# Editing a nanobody against L-rhamnose mutarotase

The target is L-rhamnose mutarotase from Acidobacteriota: MPRYAFKLRIKPEAVEEYEIEHKRVWPELLAKLKSVGISDYSIFRRGQDLTLVLRVDDFDRAWDELDRDPVNQKWQQFMGRLFEPVPDQHNGERFAMLQEVFYLE

The starting nanobody, numbered sequentially rather than by an antibody scheme: EVKLVESGGGLVQPGGSLRLSCAASGFPVSTVPNGWYRQTPGKQRDLVADIGRSGMTYYGDSVKGRFTISRDNTKNTVYLQMNSLKPEDTAVYYCARIDTNYLGLETYWGQGTQVTVSS

Predicted complex (target, then binder):
């Protein structure tokens, strides 16, 4: 099952709220993430910078399903106010994707 | 620069068919979700159909089974095949690029093309 990693960036004043909300992620959202095949999903933070790592067989299909899911839509609207642009994200990219250059099982 | 140009609208009888085209420039249509919306005067734009990055499609209930969205990545064009047209389908149809990133939903619109289904 492939791994994917990408970056997000939170506003400086939003760090506390971001961490609080990720201690209480809605159970319905967690169930939806699993239902689209996502596993081993971790979010790492340093300052304003987030690194998200997960496993899924088909990243684009999983996110196409999530985009149409009402619970995820509410979560993204709720959380979207906490983010600012990632400086090196390309025009039209959904996420600033990281390239895996090494992996040891 | 993102640009979307719709074509293929016109006047058609009930039960007829039309094919709308949306020529995109400034981005590959395969890299983002694209959709068709429609609007009648005094109302908000309603989602008609969209096609995701994976090729997964979605249709509004009123058009399901009658309309088909597709894309041709080599022509950078999105299509809407409209069959069994009804007077209720009369609207301005807009092609859209739908950015569903972590910052929320941002939509880029074409100019629109008029579809009129007259009895």
């Amino acid at each position: 099952m492939p791994r994917y990693a990408f970056k997000l960036r939170i506003k400086p004043e939003a760090v506390e709220e971001y961490e609080i909300e990720h201690k209480r992620v809605w159970p319905e959202l967690l169930a939806k993430l699993k239902s689209v095949g996502i596993s081993d999903y971790s979010i790492f933070r340093r300052g304003q910078d987030l690194t998200l790592v997960l496993r899924v067989d088909d990243f684009d299909r999983a996110w196409d399903e999530l985009d149409r899911d009402p619970v995820n839509q509410k979560w993204q609207q709720f959380m979207g106010r906490l983010f600012e642009p990632v400086p090196d994200q390309h025009n039209g990219e959904r996420f600033a994707m990281l390239q895996e250059v090494f992996y040891l099982e | 620069e993102v640009k979307l140009v719709e074509s293929g609208g016109g006047l058609v009888q009930p039960g007829g068919s039309l094919r709308l085209s949306c020529a995109a420039s400034g981005f590959p249509v395969s890299t983002v979700p694209n959709g068709w919306y429609r609007q009648t005067p005094g109302k908000q734009r309603d989602l008609v159909a969209d096609i995701g990055r994976s090729g997964m499609t979605y249709y509004g209930d009123s058009v399901k089974g009658r309309f088909t969205i597709s894309r041709d990545n080599t022509k950078n064009t999105v299509y809407l095949q409209m069959n069994s047209l009804k007077p209720e389908d009369t609207a301005v149809y807009y092609c859209a690029r739908i950015d569903t990133n972590y910052l929320g939903l941002e939509t880029y619109w074409g100019q629109g093309t008029q579809v009129t289904v007259s009895s």

Every structure and outcome here comes from a computational prediction of the interface, not from measurement.

1. Q: What does p.Gly52Lys do in the binder's CDR2 loop? A: The candidate underperforms the starting design by a wide margin in silico. Gly52 sits at the edge of contact with target Asp64 and Arg68, and with lysine there is no reliable pose. A long, charged side chain probably has trouble fitting so near the target helix.

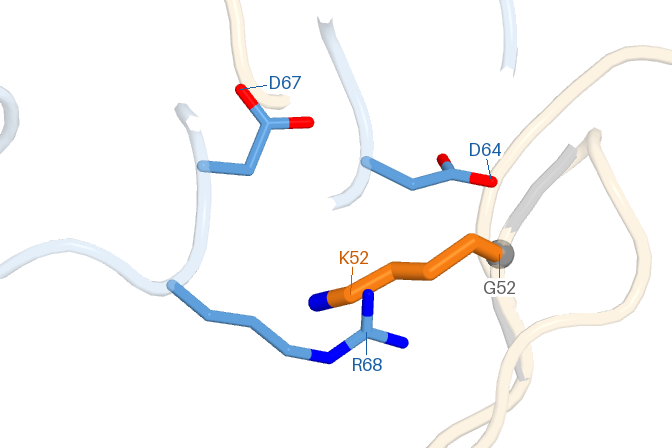
The p.Gly52Lys variant is laid onto the earlier pose beside target Asp64, Asp67 and Arg68, with the old residue gray, the new one orange and target residues blue. The close-ups each come from a single predicted structure, whose polar contacts are dashed; the discussion ignores those that don't recur across predictions.

2. Q: How does a CDR2 charge reversal, p.Arg53Glu, fare? A: It underperforms the incumbent, which is still the starting design. Arg53 rests against target Asp60 and makes a backbone hydrogen bond to Asp64, though it also lies near the target's positive Arg94. The glutamate version cannot be placed confidently. Repulsion from the aspartates may outweigh any attraction to Arg94.

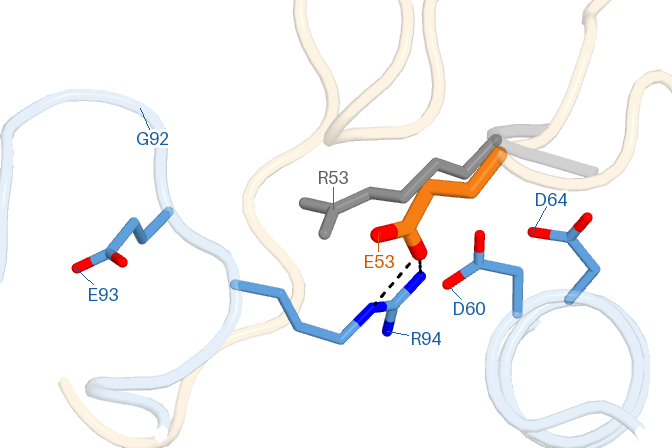
The p.Arg53Glu edit is shown with target Asp60, Asp64 and Arg94.

3. Q: What about lengthening a CDR2 acid with p.Asp50Glu? A: The candidate ties with the incumbent, which stays. Either acid forms a salt bridge with target Arg68, suggesting that the pairing tolerates an extra methylene. Binder Met56 loses its packing against target Asp64 and Arg68, at no evident net cost.

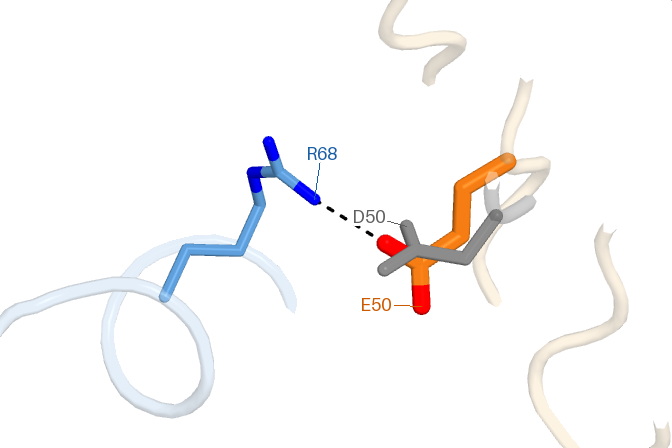
The p.Asp50Glu edit is shown beside target Arg68.

4. Q: In CDR3, what comes of p.Leu103His? A: Performance is essentially unchanged, and leucine is retained. Leu103 lies against target Phe83, Glu84 and Pro85, while histidine keeps only the latter two. This target loop seems to accept a more polar neighbor here.

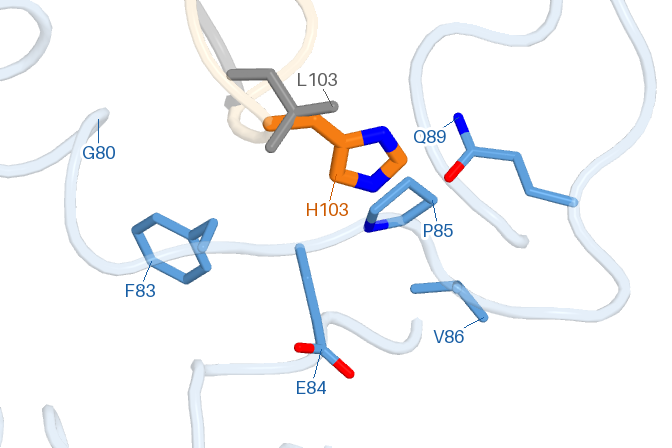
The p.Leu103His edit appears with target Phe83, Glu84 and Pro85.

5. Q: Where does p.Ser54Lys, in CDR2, land? A: It underperforms the incumbent. Ser54 nestles against target Asp60 and Arg61 and hydrogen-bonds to Asp64 through both backbone and side chain. Lysine might seem a match for those acids, but it yields no dependable pose. The site may need serine's small size and short-reaching hydroxyl.

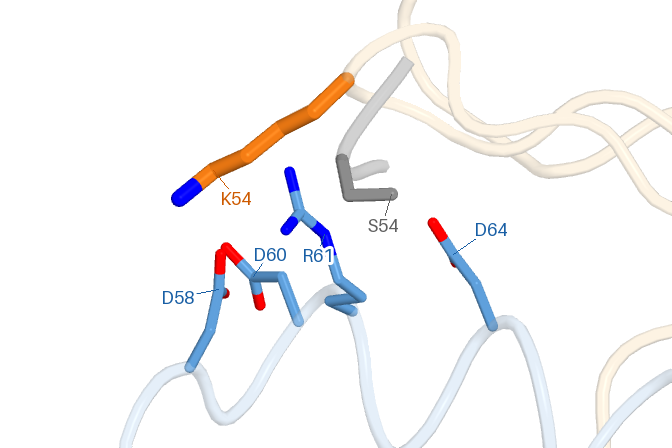
The p.Ser54Lys edit is drawn with target Asp60, Arg61 and Asp64.

6. Q: Does p.Val32Leu, in CDR1, make a difference? A: The two designs come out about level, so valine stays. Both side chains lean on Gly92 in a target loop, and the extra carbon finds no new partner.

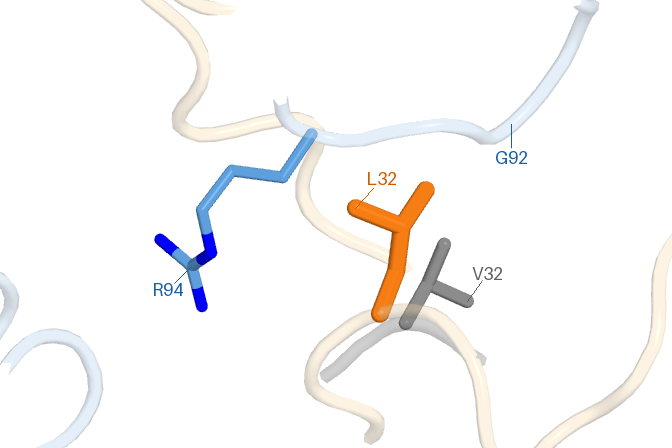
The p.Val32Leu edit is shown near target Gly92 and Arg94.

7. Q: What happens with p.Arg53Asp in CDR2? A: This candidate heavily underperforms. Where arginine engages target Asp60 and Asp64, aspartate leaves the binder without a trustworthy placement. As with glutamate, a plausible cause is that a long, positive side chain gives way to a negative one beside an acidic stretch of helix.

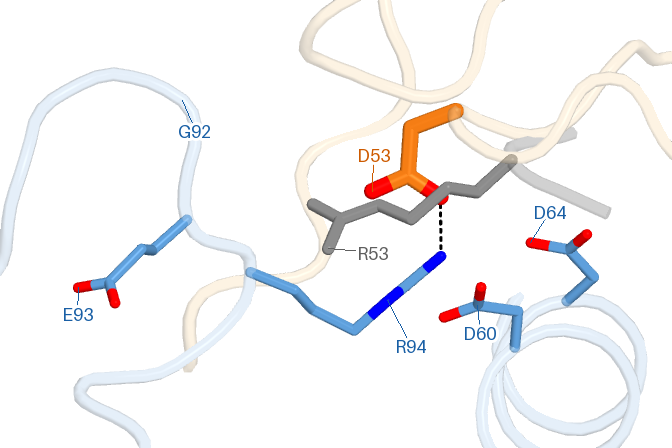
The p.Arg53Asp edit appears with target Asp60, Asp64 and Arg94.

8. Q: How does p.Met56Ser, also in CDR2, compare? A: It outperforms the starting design in silico and becomes the incumbent. Methionine spreads across target Arg61, Asp64, Glu65 and Arg68. Serine keeps the backbone hydrogen bond to Arg68 and replaces that packing with side-chain hydrogen bonds to Asp64 and Arg68. A small hydroxyl likely suits this charged surface better than a greasy chain. Elsewhere, binder Val32 eases away from target Gly92.

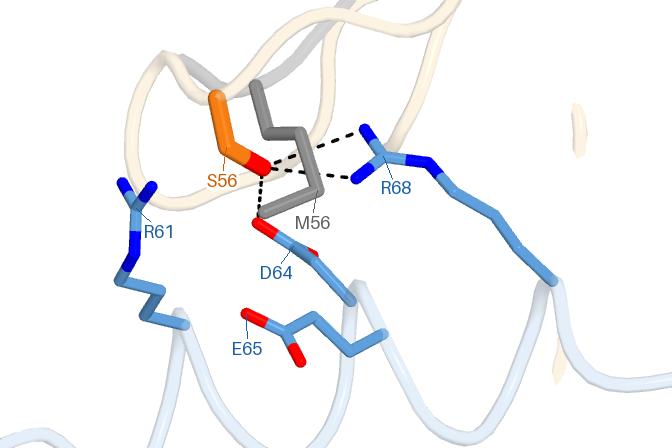
The p.Met56Ser edit is shown with target Arg61, Asp64, Glu65 and Arg68.

9. Q: What follows from p.Thr100Val, which swaps a hydroxyl for a methyl in CDR3? A: The candidate outperforms the incumbent, and the edit is carried forward with Ser56. Threonine hydrogen-bonds to target Asp67 and Arg94, whereas valine simply packs against Arg94. Binder Tyr102 also loses its contact with target Leu8 and its hydrogen bonds to Gln89 and the Val86 backbone. With so much lost, the contacts do not explain the gain.

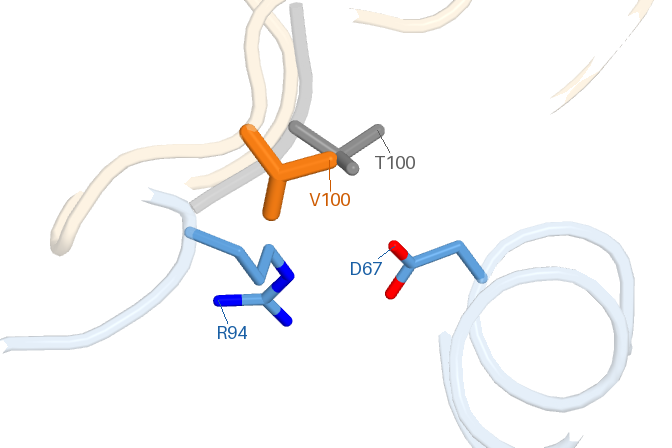
The p.Thr100Val edit is drawn beside target Asp67 and Arg94.

10. Q: What is the effect of trimming a CDR2 side chain with p.Arg53Ala? A: The alanine version underperforms. In the incumbent, Arg53 lies against target Asp60 and Arg94 and hydrogen-bonds to the Gly92 backbone. Alanine retains only the backbone bond to target Asp64. The pose shifts, and binder Ser56 loses its bonds to target Arg68, although CDR3 gains contacts. Since a neutral replacement also costs something, arginine's reach probably matters in its own right.

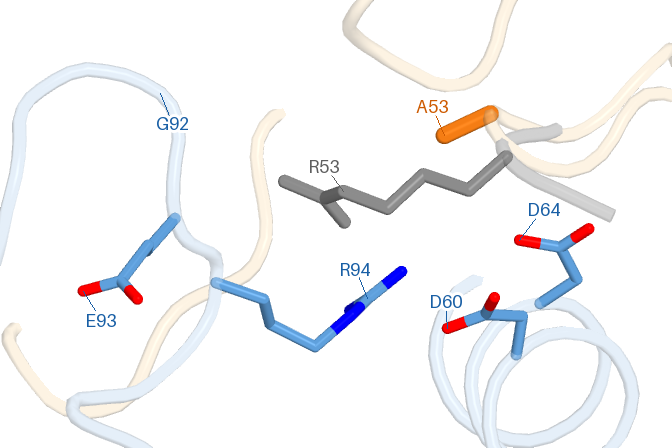
The p.Arg53Ala edit appears with target Asp60, Asp64, Gly92 and Arg94.

11. Q: How does p.Thr31Asn/p.Ile51Glu/p.Tyr102Thr, with an edit in each CDR, perform? A: It underperforms the incumbent. Thr31 and Ile51 only graze target Gly92 and Arg68, respectively, and their replacements make no lasting contact. Tyr102 meets target Phe83, Glu84 and Pro85, while threonine meets Leu8 and Phe83. Binder Arg53 and Ser54 lose contacts as Asp50, Val100 and Leu103 gain some. No single edit can be assigned the blame.

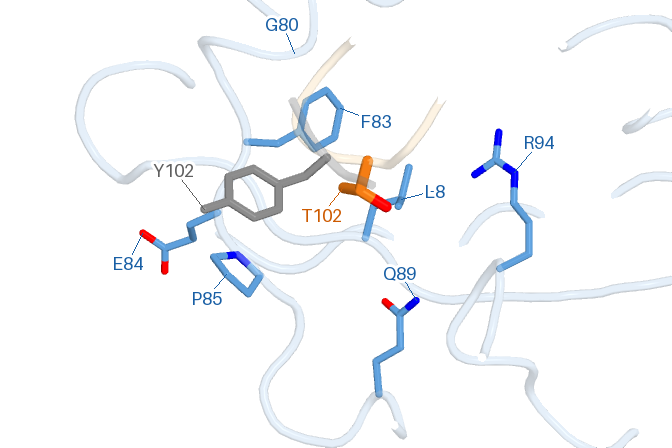
The p.Tyr102Thr edit is shown with target Leu8, Phe83, Glu84 and Pro85.

12. Q: And p.Gly55Lys/p.Tyr58Ser/p.Tyr102Phe, spanning CDR2 and CDR3? A: Together these edits underperform severely. Beforehand, Gly55 skims target Asp64, Tyr58 rests on target Arg68, and Tyr102 lies along the target's Phe83 loop. Afterward, the pose is too uncertain to read. Losing glycine's flexibility or Tyr58's ring could contribute, as could losing Tyr102's hydroxyl, but the effects cannot be separated.

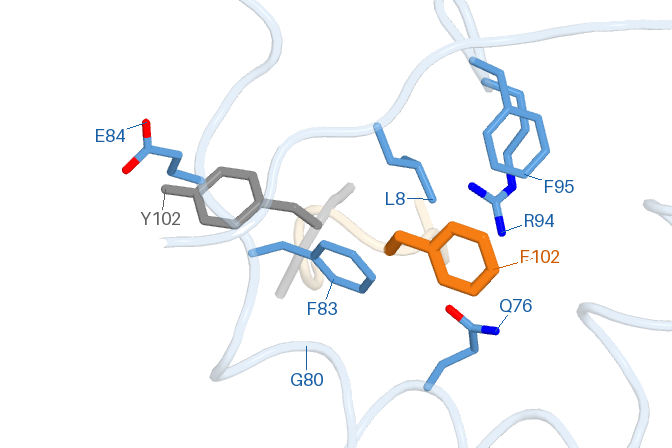
The p.Tyr102Phe edit is shown with the variant laid onto the earlier pose, near target Leu8, Phe83 and Glu84.

13. Q: What does p.Ser56Glu do in CDR2? A: It underperforms the incumbent by a long way. Ser56 hydrogen-bonds to target Asp64 and Arg68, and no convincing complex emerges with glutamate. A carboxylate cannot donate a hydrogen bond as serine does, and it may repel Asp64. Both this result and the methionine comparison fit a preference for something small, polar and uncharged.

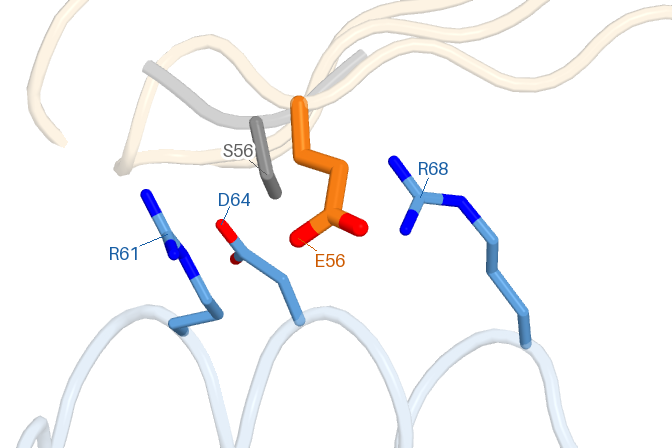
The p.Ser56Glu edit is drawn with target Arg61, Asp64 and Arg68.

14. Q: One position along, how does p.Thr57Gln fare? A: It roughly matches the incumbent and is not adopted. Threonine and glutamine each only brush target Arg68, so this side chain appears to contribute little to the interface.

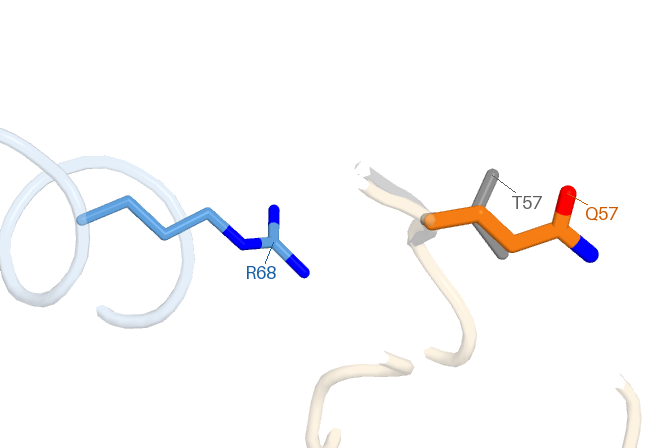
The p.Thr57Gln edit appears beside target Arg68.

15. Q: What comes of p.Ser54Glu in CDR2? A: The candidate greatly underperforms. Glutamate gains a salt bridge to target Arg94, but it sits near the negative Asp60 and gives up serine's side-chain hydrogen bond to Asp64. The binder shifts, with its Arg53 coming off target Asp60 and its Val100 off target Arg94. Long side chains of either charge fare worse than serine, which points to size and hydrogen-bond geometry as likely constraints.

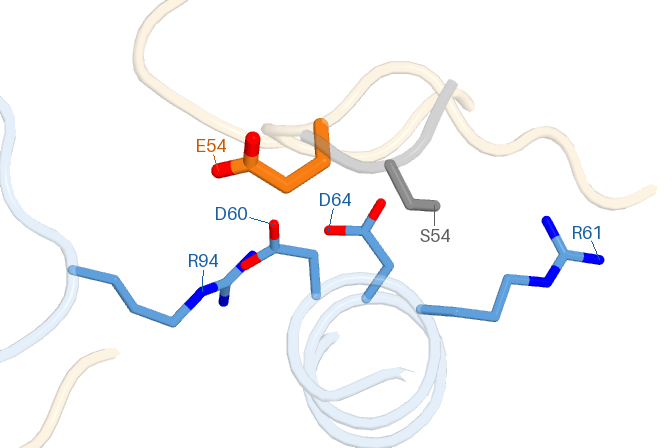
The p.Ser54Glu edit is shown with target Asp60, Arg61, Asp64 and Arg94.

16. Q: What happens when p.Val32Gly removes a CDR1 side chain? A: The result is about even, and the incumbent stays. Val32 has only a glancing contact with target Gly92 at this stage, and glycine has no steady partner. Packing elsewhere shows both gains and losses. Taken with the leucine result, this suggests a permissive position.

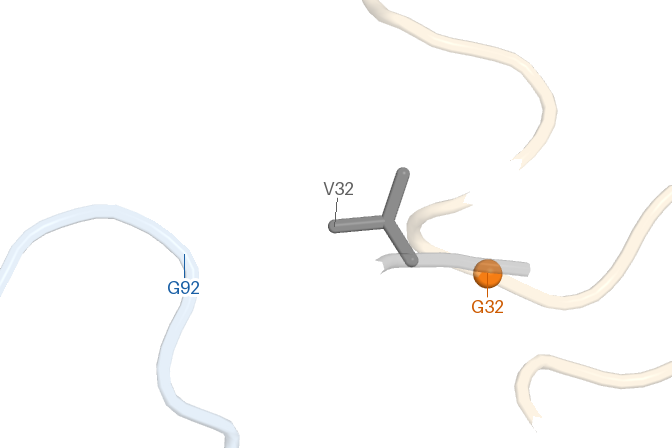
The p.Val32Gly edit is drawn near target Gly92.

17. Q: How does the CDR3 combination p.Val100Ile/p.Tyr102Ala/p.Leu103Tyr compare? A: It outperforms the incumbent in silico, and all three edits are kept. Ile100 holds valine's contact with target Arg94 and also reaches Asp67. Ala102 still touches target Phe83 but gives up Glu84 and Pro85. Tyr103 settles against target Phe83 and Pro85, where Leu103 only grazes Gly80 in the preceding incumbent. Binder Val32 also regains its packing on target Gly92. Aromatic rings often pack well with phenylalanine and proline, which may help, though no edit is tested alone.

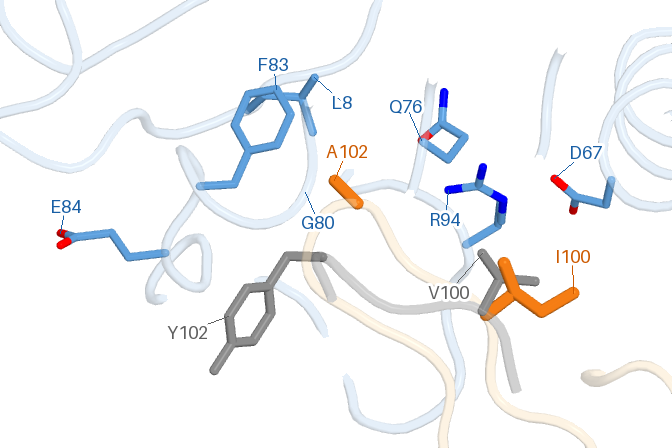
The p.Tyr102Ala and p.Val100Ile edits appear with target Asp67, Phe83, Glu84 and Arg94.

18. Q: What is the effect of p.Tyr58Arg in CDR2? A: It underperforms the incumbent, so tyrosine stays. Both residues lie against target Arg68, but arginine brings a second positive charge close to it. Repulsion is the likely cost, whereas an aromatic ring is generally a comfortable neighbor for a guanidinium group.

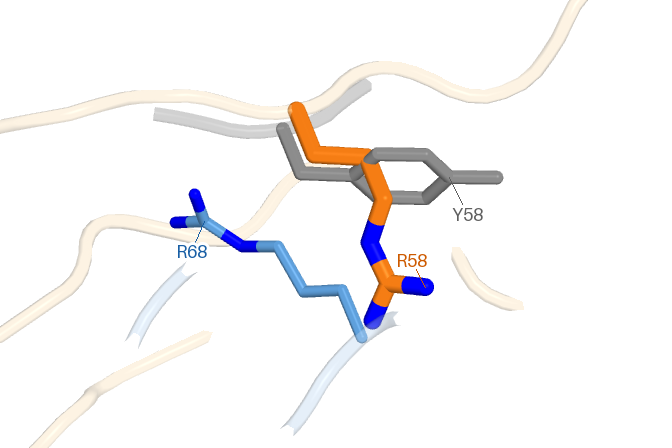
The p.Tyr58Arg edit is shown beside target Arg68.

The best design overall is candidate 17, which carries p.Met56Ser/p.Thr100Val's successor at position 100 and the accompanying CDR3 edits: in full, p.Met56Ser/p.Thr100Ile/p.Tyr102Ala/p.Leu103Tyr relative to the start. It far outperforms the starting design in silico, and its interface is predicted with moderate confidence.

Its sequence is: EVKLVESGGGLVQPGGSLRLSCAASGFPVSTVPNGWYRQTPGKQRDLVADIGRSGSTYYGDSVKGRFTISRDNTKNTVYLQMNSLKPEDTAVYYCARIDINAYGLETYWGQGTQVTVSS

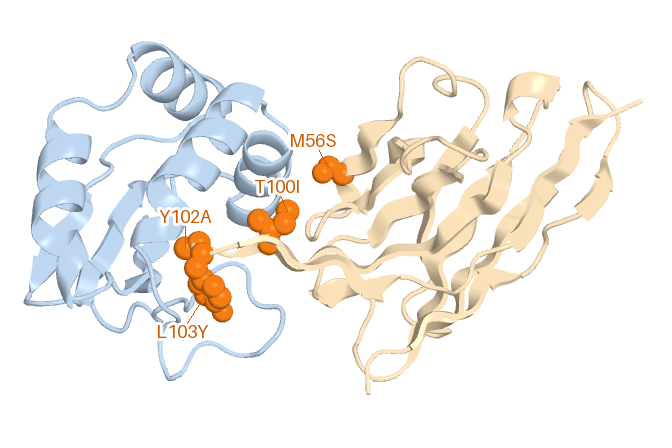
The whole final complex shows the target in pale blue and the binder in pale orange, with side chains that differ from the start as orange spheres.

On this target, the predictions favor a CDR2 closely fitted to the charged helix that runs from Asp60 to Arg68. That means a long, positive arginine at binder position 53, and small serines at 54 and 56 that hydrogen-bond to target Asp64. Target Arg68 is met by binder Ser56, an acid of either length at 50 and a tyrosine at 58.

In CDR3, they favor a branched hydrophobic residue at 100 against target Arg94, along with packing on the target's Phe83 and Pro85. Ile100, Ala102 and Tyr103 supply this, though they are supported only as a set. Binder positions 32 and 57 tolerate the replacements tried. The predictions argue against lysine at 52, an acid or alanine at 53, long charged side chains at 54, methionine or glutamate at 56, and a positive charge at 58 beside target Arg68.